Tuning a nanobody against a DNA repair methyltransferase

The starting design is a 120-residue nanobody (VHH) modelled against methylated-DNA--protein-cysteine methyltransferase from Lactobacillaceae.

Target: MTKDIFYSKTKINNRFYLIASTVDGLVFVGCQNGNMDELKSFFKKEKLVYDEKKNEPYVIELEEYLSGKRKEFDFNLDVTGTEFQMKVWQQLRKIPYGSLSNYSKIATQIGNPKAVRAVGTAIGRNPVSIIVPCHRVLSKNGSLGGYRGGLPMKRELLNLEKEVSEHV

Starting design: DVQLVESGGGLVQAGGSLGLSCAASGTNISKNDMGWYRQAPGKQREMVATSGGLNMKTYADSAKGRFTISRDNAKNTVYLQMNSLKPEDTAVYYCNYEETRSYDYYVNYWGQGTQVTVSS

Modelled complex:
Amino acid sequence: MTKDIFYSKTKINNRFYLIASTVDGLVFVGCQNGNMDELKSFFKKEKLVYDEKKNEPYVIELEEYLSGKRKEFDFNLDVTGTEFQMKVWQQLRKIPYGSLSNYSKIATQIGNPKAVRAVGTAIGRNPVSIIVPCHRVLSKNGSLGGYRGGLPMKRELLNLEKEVSEHV
Amino acid sequence: DVQLVESGGGLVQAGGSLGLSCAASGTNISKNDMGWYRQAPGKQREMVATSGGLNMKTYADSAKGRFTISRDNAKNTVYLQMNSLKPEDTAVYYCNYEETRSYDYYVNYWGQGTQVTVSS
Repeated sequence: MTKDIFYSKTKINNRFYLIASTVDGLVFVGCQNGNMDELKSFFKKEKLVYDEKKNEPYVIELEEYLSGKRKEFDFNLDVTGTEFQMKVWQQLRKIPYGSLSNYSKIATQIGNPKAVRAVGTAIGRNPVSIIVPCHRVLSKNGSLGGYRGGLPMKRELLNLEKEVSEHV
Repeated sequence: DVQLVESGGGLVQAGGSLGLSCAASGTNISKNDMGWYRQAPGKQREMVATSGGLNMKTYADSAKGRFTISRDNAKNTVYLQMNSLKPEDTAVYYCNYEETRSYDYYVNYWGQGTQVTVSS
């Protein structure tokens, strides 16, 4: 059984974001300036319904985050995936604002230290950019690694969090 | 201090249902990870379901589709609804509360457990 996916497009700081939710919570935040193909790749069977008003609460908090005014979110997610994906994404949520982790550390924290490549794959399939903070995960040597939204977006988010954290 | 008290266990026929509850005291569960784990005789304790921040829920593959974790933050209580029970679900079920003290430091609290026995 599939739920309707309510999507909308919003402009924040000269970047466009696709946002999608169900009646039960947020399910998708796309890459900067992404398109409907990205959304459709995550929700192949579901009915997609344009509705800005249903996403308004999520957009408000995302705007606050992107302006440096918010560090934590206060709404529900309705994210689903395999057991492995969910363990990885739930572990990502534990990385504090302004802090960094790496793929090997995540693999160890979920109890499967050998699964570093699989962790990277699960991180790349994160449907909810920013709120599930995969941008906070780097390669062990400190390089940015990959990011579904592209390295410019990853760098922008990391710089935002660094600036806010350093202006105590 | 944090205490977790499980209830709702018992003997049930295969195909039946049970609802477990876990009342927490000494903490506020609303923004912390809660979960249900189980341990059968001779086996290691394993995750059944967890409920994390922003209501993210994770299920073991063996529980998916049959079990539902939920919370009542006003009652400081977490629940596990178990449907379509099988004999292999027989175990002691433990409530878990994971408190994040800092990013790399987690403290786990456990209840005393409640026995679930599923007869064939």

All structures and outcomes here are computed predictions, plausible but untested by experiment. Residues are numbered sequentially along each chain, without an antibody scheme.

The binder's CDR2 lays L54, M56 and T58 across target F73, L77, M86, W89, Q90 and R93. In CDR3, binder Y103 rests on target I95, P96 and K105. Binder D33 and E98 form salt bridges with target K94, and binder D104 with target K105. Each round mutates the best design so far, called the baseline.

1. G52S, L54R and D104L come together. G52 grazes target Q90, L54 lies against target F73, L77 and R93, and D104 pairs with target K105. The variant's predicted affinity is far lower than the baseline's, and it is dropped. No reliable pose emerges. Arginine beside target R93 and the removal of a salt bridge are both plausible costs.

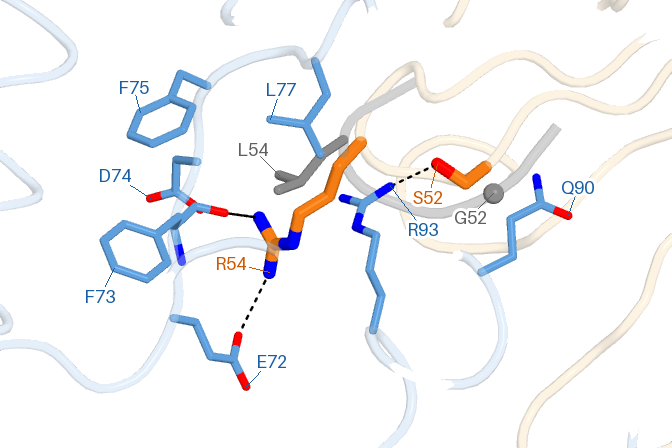
L54R and G52S near target F73, L77, Q90 and R93, with old side chains gray, new ones orange and target residues blue. Dashes in these pictures mark polar contacts in a single prediction; a bond that most other predictions lack is treated as absent in the text.

2. T100R replaces a CDR3 threonine that has no lasting target contact. The model says it strengthens the interface, so it enters the baseline. R100 lies against target P96, probably using its long aliphatic stem. Other shifts may also matter: binder D33 gains a salt bridge to target R93, while binder T50 loses its hydrogen bond to target Q90.

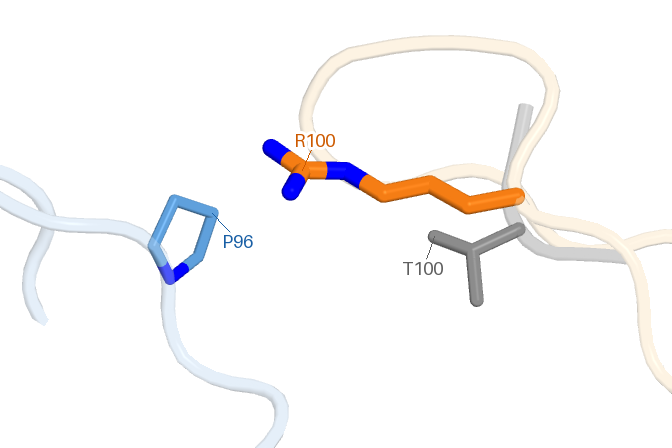
T100R beside target P96.

3. G53Q, T58F and D104Y alter a glycine skimming target R93, a threonine touching target M86 and hydrogen-bonding to Q90, and the partner of target K105. The modelled interaction loses much strength against the baseline, which stays. The variant cannot be placed with confidence; crowding at position 58 or the missing acid could be responsible.

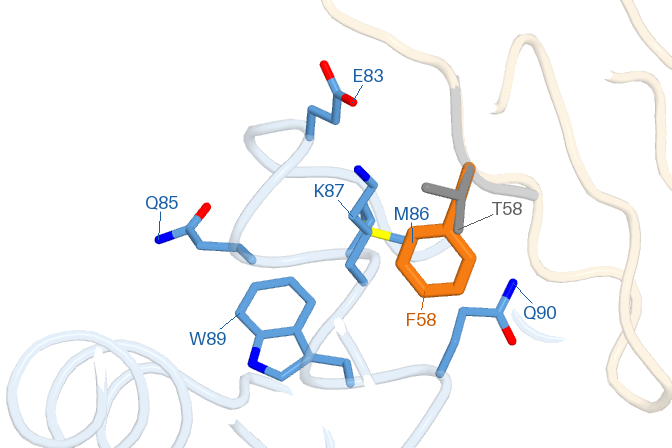
T58F, overlaid on the baseline pose, near target M86, K87 and Q90.

4. Y106S shrinks a CDR3 tyrosine that leans on target K94. This binder is predicted to outbind the baseline and replaces it. S106 makes no persistent contact, but binder Y103 now reaches target K94 and I95. Removing one ring may let the other settle more closely.

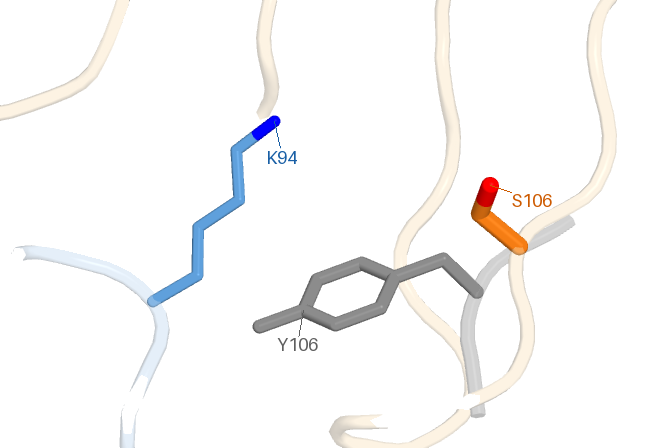
Y106S beside target K94.

5. M56F and T58V in CDR2 accompany S102T in CDR3. M56 touches target L77, W89 and Q90, T58 meets target M86 and Q90, and S102 has no steady partner. Predicted affinity is higher, and all three are kept. F56 spans target V79, M86, W89, Q90 and R93. V58 keeps the packing without the hydrogen bond to target Q90, which bonds to binder T50 again, and T102 stays free. Fuller coverage of a largely nonpolar patch is the likely benefit, though no mutation is isolated.

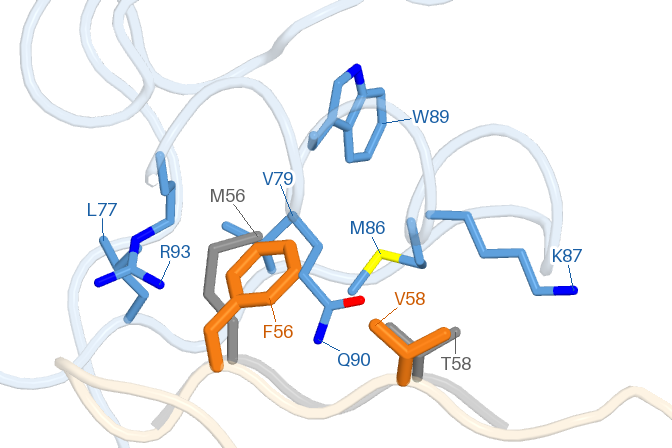
M56F and T58V among target V79, M86, W89, Q90 and R93.

6. N55D, F56L and D104H change the asparagine against target N76, the ring against target W89 and its neighbours, and the acid paired with target K105. The model says they greatly weaken the interface, and they are discarded. With no dependable pose, reduced packing and a lost charge pair are only candidate explanations.

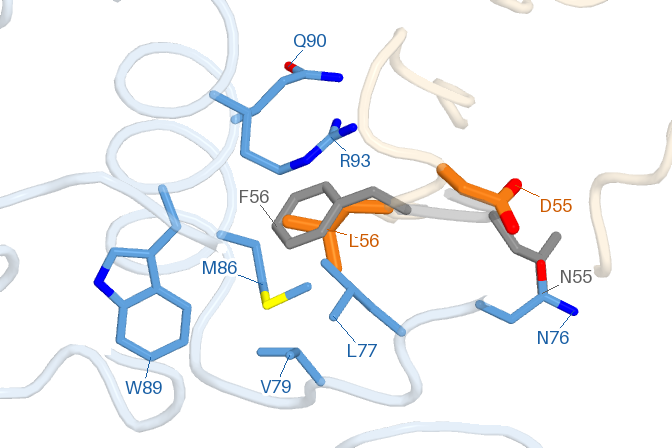
F56L and N55D, overlaid on the baseline pose, near target N76, M86 and W89.

7. L54F enlarges the CDR2 leucine nestled among target F73, D74, L77 and R93. The interaction is predicted to lose considerable strength, so leucine stays. F54 retains the backbone hydrogen bond to target L77, but packs only against target D74 and F75. The rigid ring apparently cannot fit where the branched leucine does: being hydrophobic is not enough.

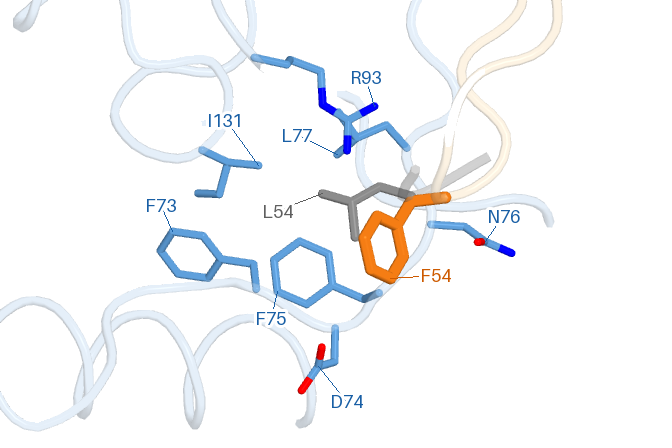
L54F among target F73, D74, F75, L77 and R93.

8. K31L, D33S and E98Y replace a CDR1 lysine that brushes target E72 and the acids paired with target K94. This binder is expected to underperform the baseline badly and is set aside. Its placement is uncertain, but leaving target K94 without acidic partners is a likely cost.

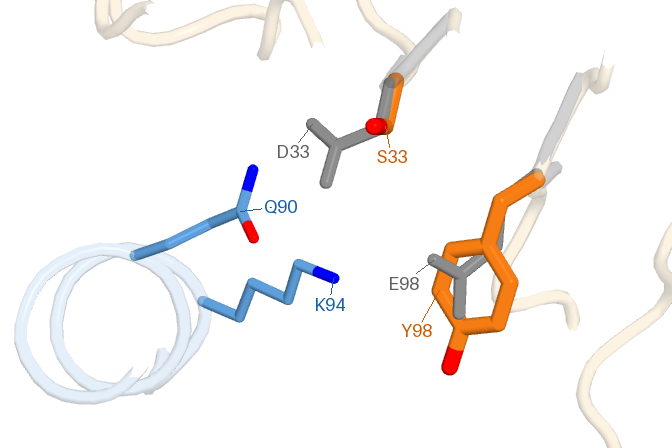
E98Y and D33S, overlaid on the baseline pose, near target Q90 and K94.

9. L54V, R100Q and Y103W come together. L54 sits among target F73, D74, L77 and R93, and R100 lies near the like charge of target K94. Y103 covers target K94 to P96 and K105, hydrogen-bonding to target S101 and Q109. Computed affinity is far lower, and the baseline stands. V54 only skims the surface, while Q100 rests on target K94. W103 touches target I95, P96, L100 and S101 without the tyrosine's hydrogen bonds. Shorter reach at 54 and the missing hydroxyl probably outweigh any relief of repulsion.

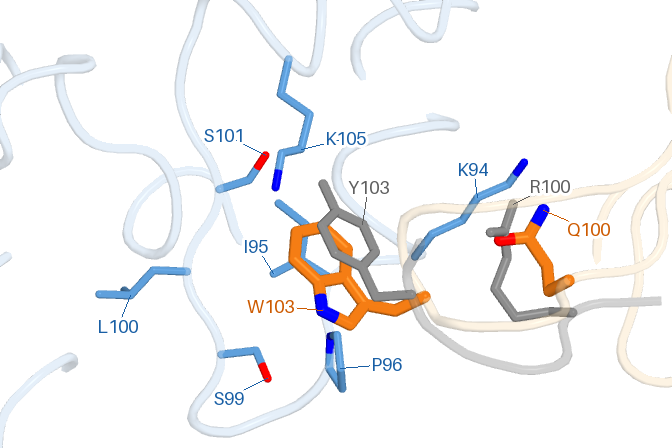
Y103W and R100Q near target K94, I95, P96 and S101.

10. N28T changes a CDR1 residue with no regular target contact. The model says interface strength is essentially intact, and the baseline keeps N28. T28 is equally unengaged, which probably explains the tie, although binder M47 loses touch with target E83.

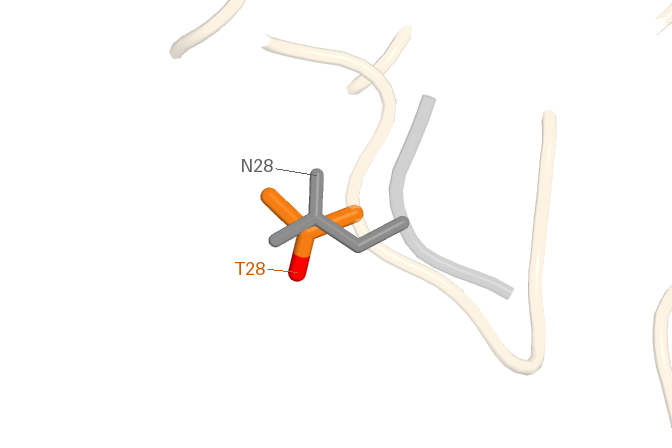
N28T, with no target residue near enough to draw.

11. F56N, V58F and D104E alter the CDR2 residues covering target M86 and Q90 and lengthen the acid facing target K105. The predicted interaction is much weaker than the baseline's, so none is kept. No trustworthy pose results. Asparagine likely covers the nonpolar patch poorly, and phenylalanine may be too large at 58.

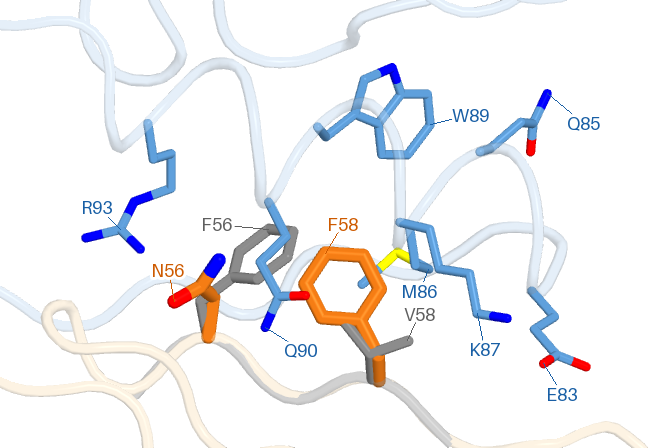
F56N and V58F, overlaid on the baseline pose, near target M86, W89 and Q90.

12. F56L, Y59K and Y103N remove aromatic rings: F56 on the target's W89 patch, Y59 just reaching target E83, and Y103 around target P96. This binder is predicted to fall far short of the baseline and is dropped. The model finds no convincing placement, perhaps because both main packing patches lose coverage at once.

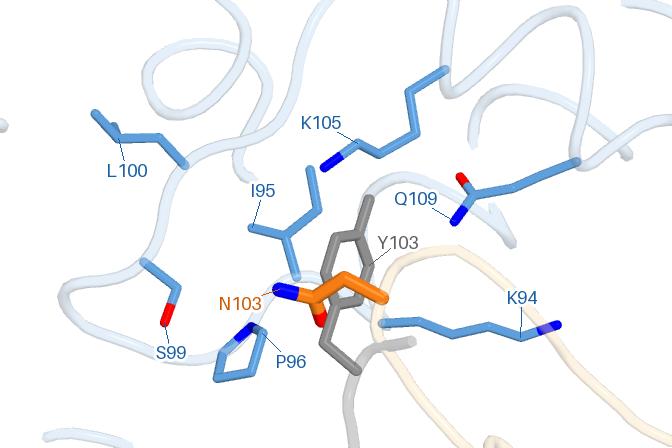
Y103N near target K94, I95, P96, K105 and Q109.

13. G53Q in CDR2 comes with E99L and R101I in CDR3. The G53 backbone hydrogen-bonds to target R93, while the other two lack stable contacts. The variant's predicted affinity is higher, making it the baseline. Q53 only grazes target R93, L99 and I101 remain unengaged, and binder D33 gains a hydrogen bond to target Q90. These contacts do not clearly explain the gain. Glutamine is tolerated here, which suggests that the loss in round 3 comes from the other mutations.

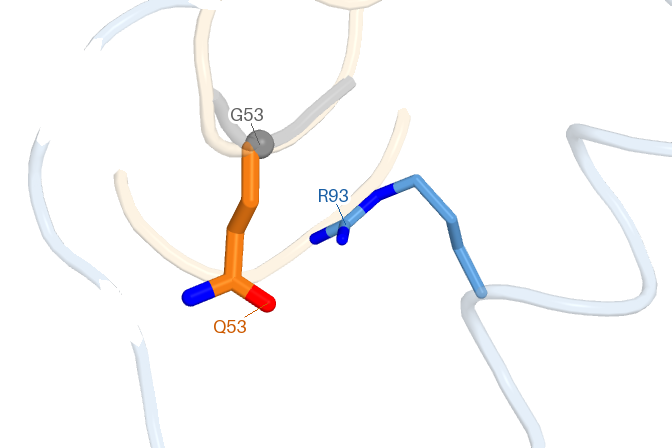
G53Q beside target R93.

14. K31L, D33G and Y103K change the lysine now salt-bridged to target E72, the acid engaging target Q90 and K94, and the tyrosine around target P96. The model says they sharply weaken the interface, so the baseline holds. The pose is unresolved. Lost salt bridges and a new positive charge near target K94 and K105 could each contribute.

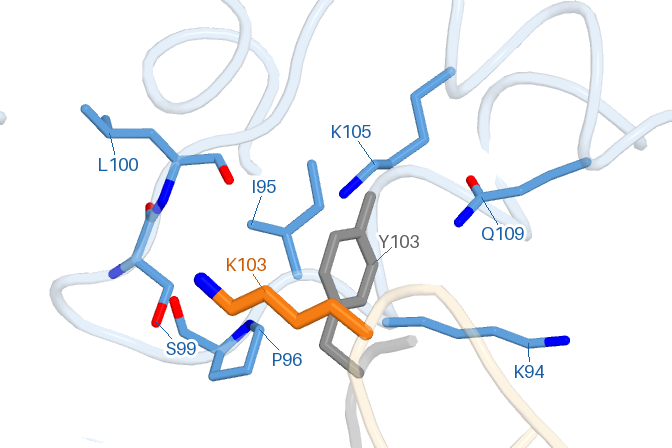
Y103K, overlaid on the baseline pose, near target K94, P96 and K105.

15. K31E, L54M and F56R reverse the charge facing target E72 and replace the side chains on the target's L77 and W89 patches. The computed interaction loses a great deal of strength, and none is carried forward. There is no secure pose to inspect, but E31 may repel target E72, and R56 would bring charge onto a nonpolar surface beside target R93.

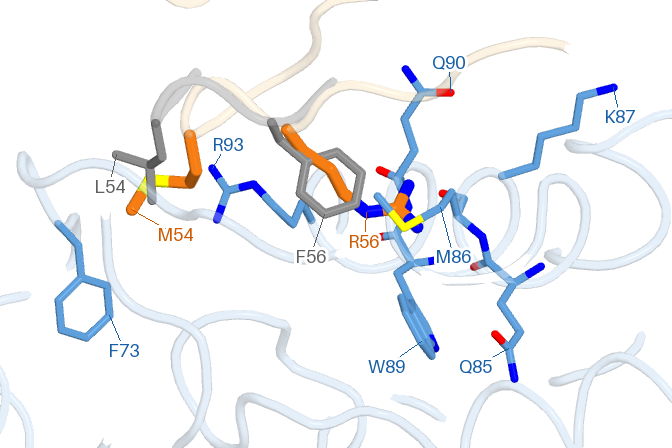
L54M and F56R, overlaid on the baseline pose, near target F73, M86, W89 and R93.

16. Q53R, F56M and V58I all lie in CDR2. Q53 brushes target R93, F56 covers target V79, M86, W89, Q90 and R93, and V58 touches target M86 and Q90. This binder is predicted to underperform the baseline, which is retained. R53 lies along target R93 and hydrogen-bonds to the target F73 backbone, and I58 adds target K87. However, M56 trades target V79 and M86 for L77, binder L54 leaves target F73, and binder T50 loses its bond to target Q90. The added contacts seem not to repay poorer central packing.

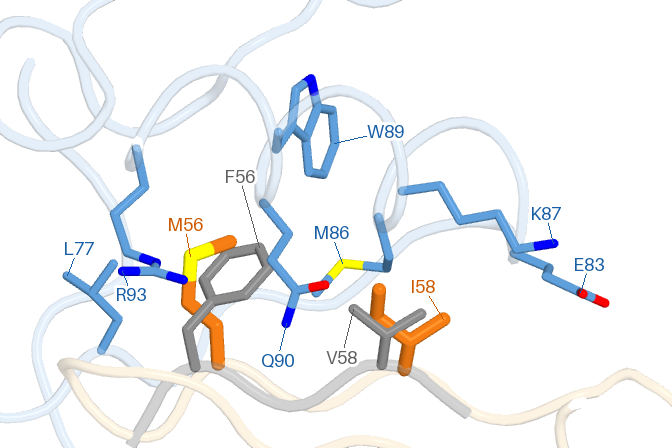
F56M and V58I among target L77, M86, K87, W89 and Q90.

The best design overall comes from round 13 and carries G53Q, M56F, T58V, E99L, T100R, R101I, S102T and Y106S. It is predicted to bind far better than the start, with a confidently modelled interface.

Final design: DVQLVESGGGLVQAGGSLGLSCAASGTNISKNDMGWYRQAPGKQREMVATSGQLNFKVYADSAKGRFTISRDNAKNTVYLQMNSLKPEDTAVYYCNYELRITYDYSVNYWGQGTQVTVSS

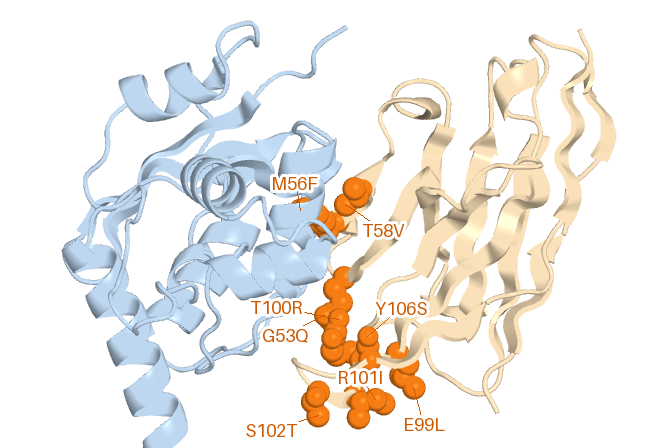
The final complex, with the target pale blue, the binder pale orange and side chains that differ from the start as orange spheres.

For this target, the predictions favor closely fitted packing flanked by complementary charges. In CDR2 they prefer leucine at 54 against target F73 and L77, phenylalanine at 56 over target V79, M86 and W89, and a compact valine at 58, with binder T50 hydrogen-bonding to target Q90. In CDR3 they prefer tyrosine at 103, which both covers target P96 and hydrogen-bonds to target S101. The favored charges are binder D33 and E98 for target K94, binder D104 for target K105, and binder K31 for target E72.

The predictions argue against phenylalanine at binder positions 54 or 58, small or charged replacements at 56 or 103, and removal of the interface acids. They also prefer serine to tyrosine at 106, and arginine to threonine at 100. Only the preferences at 54, 100 and 106 have support from single mutations; the rest are inferred from combined changes and modelled contacts.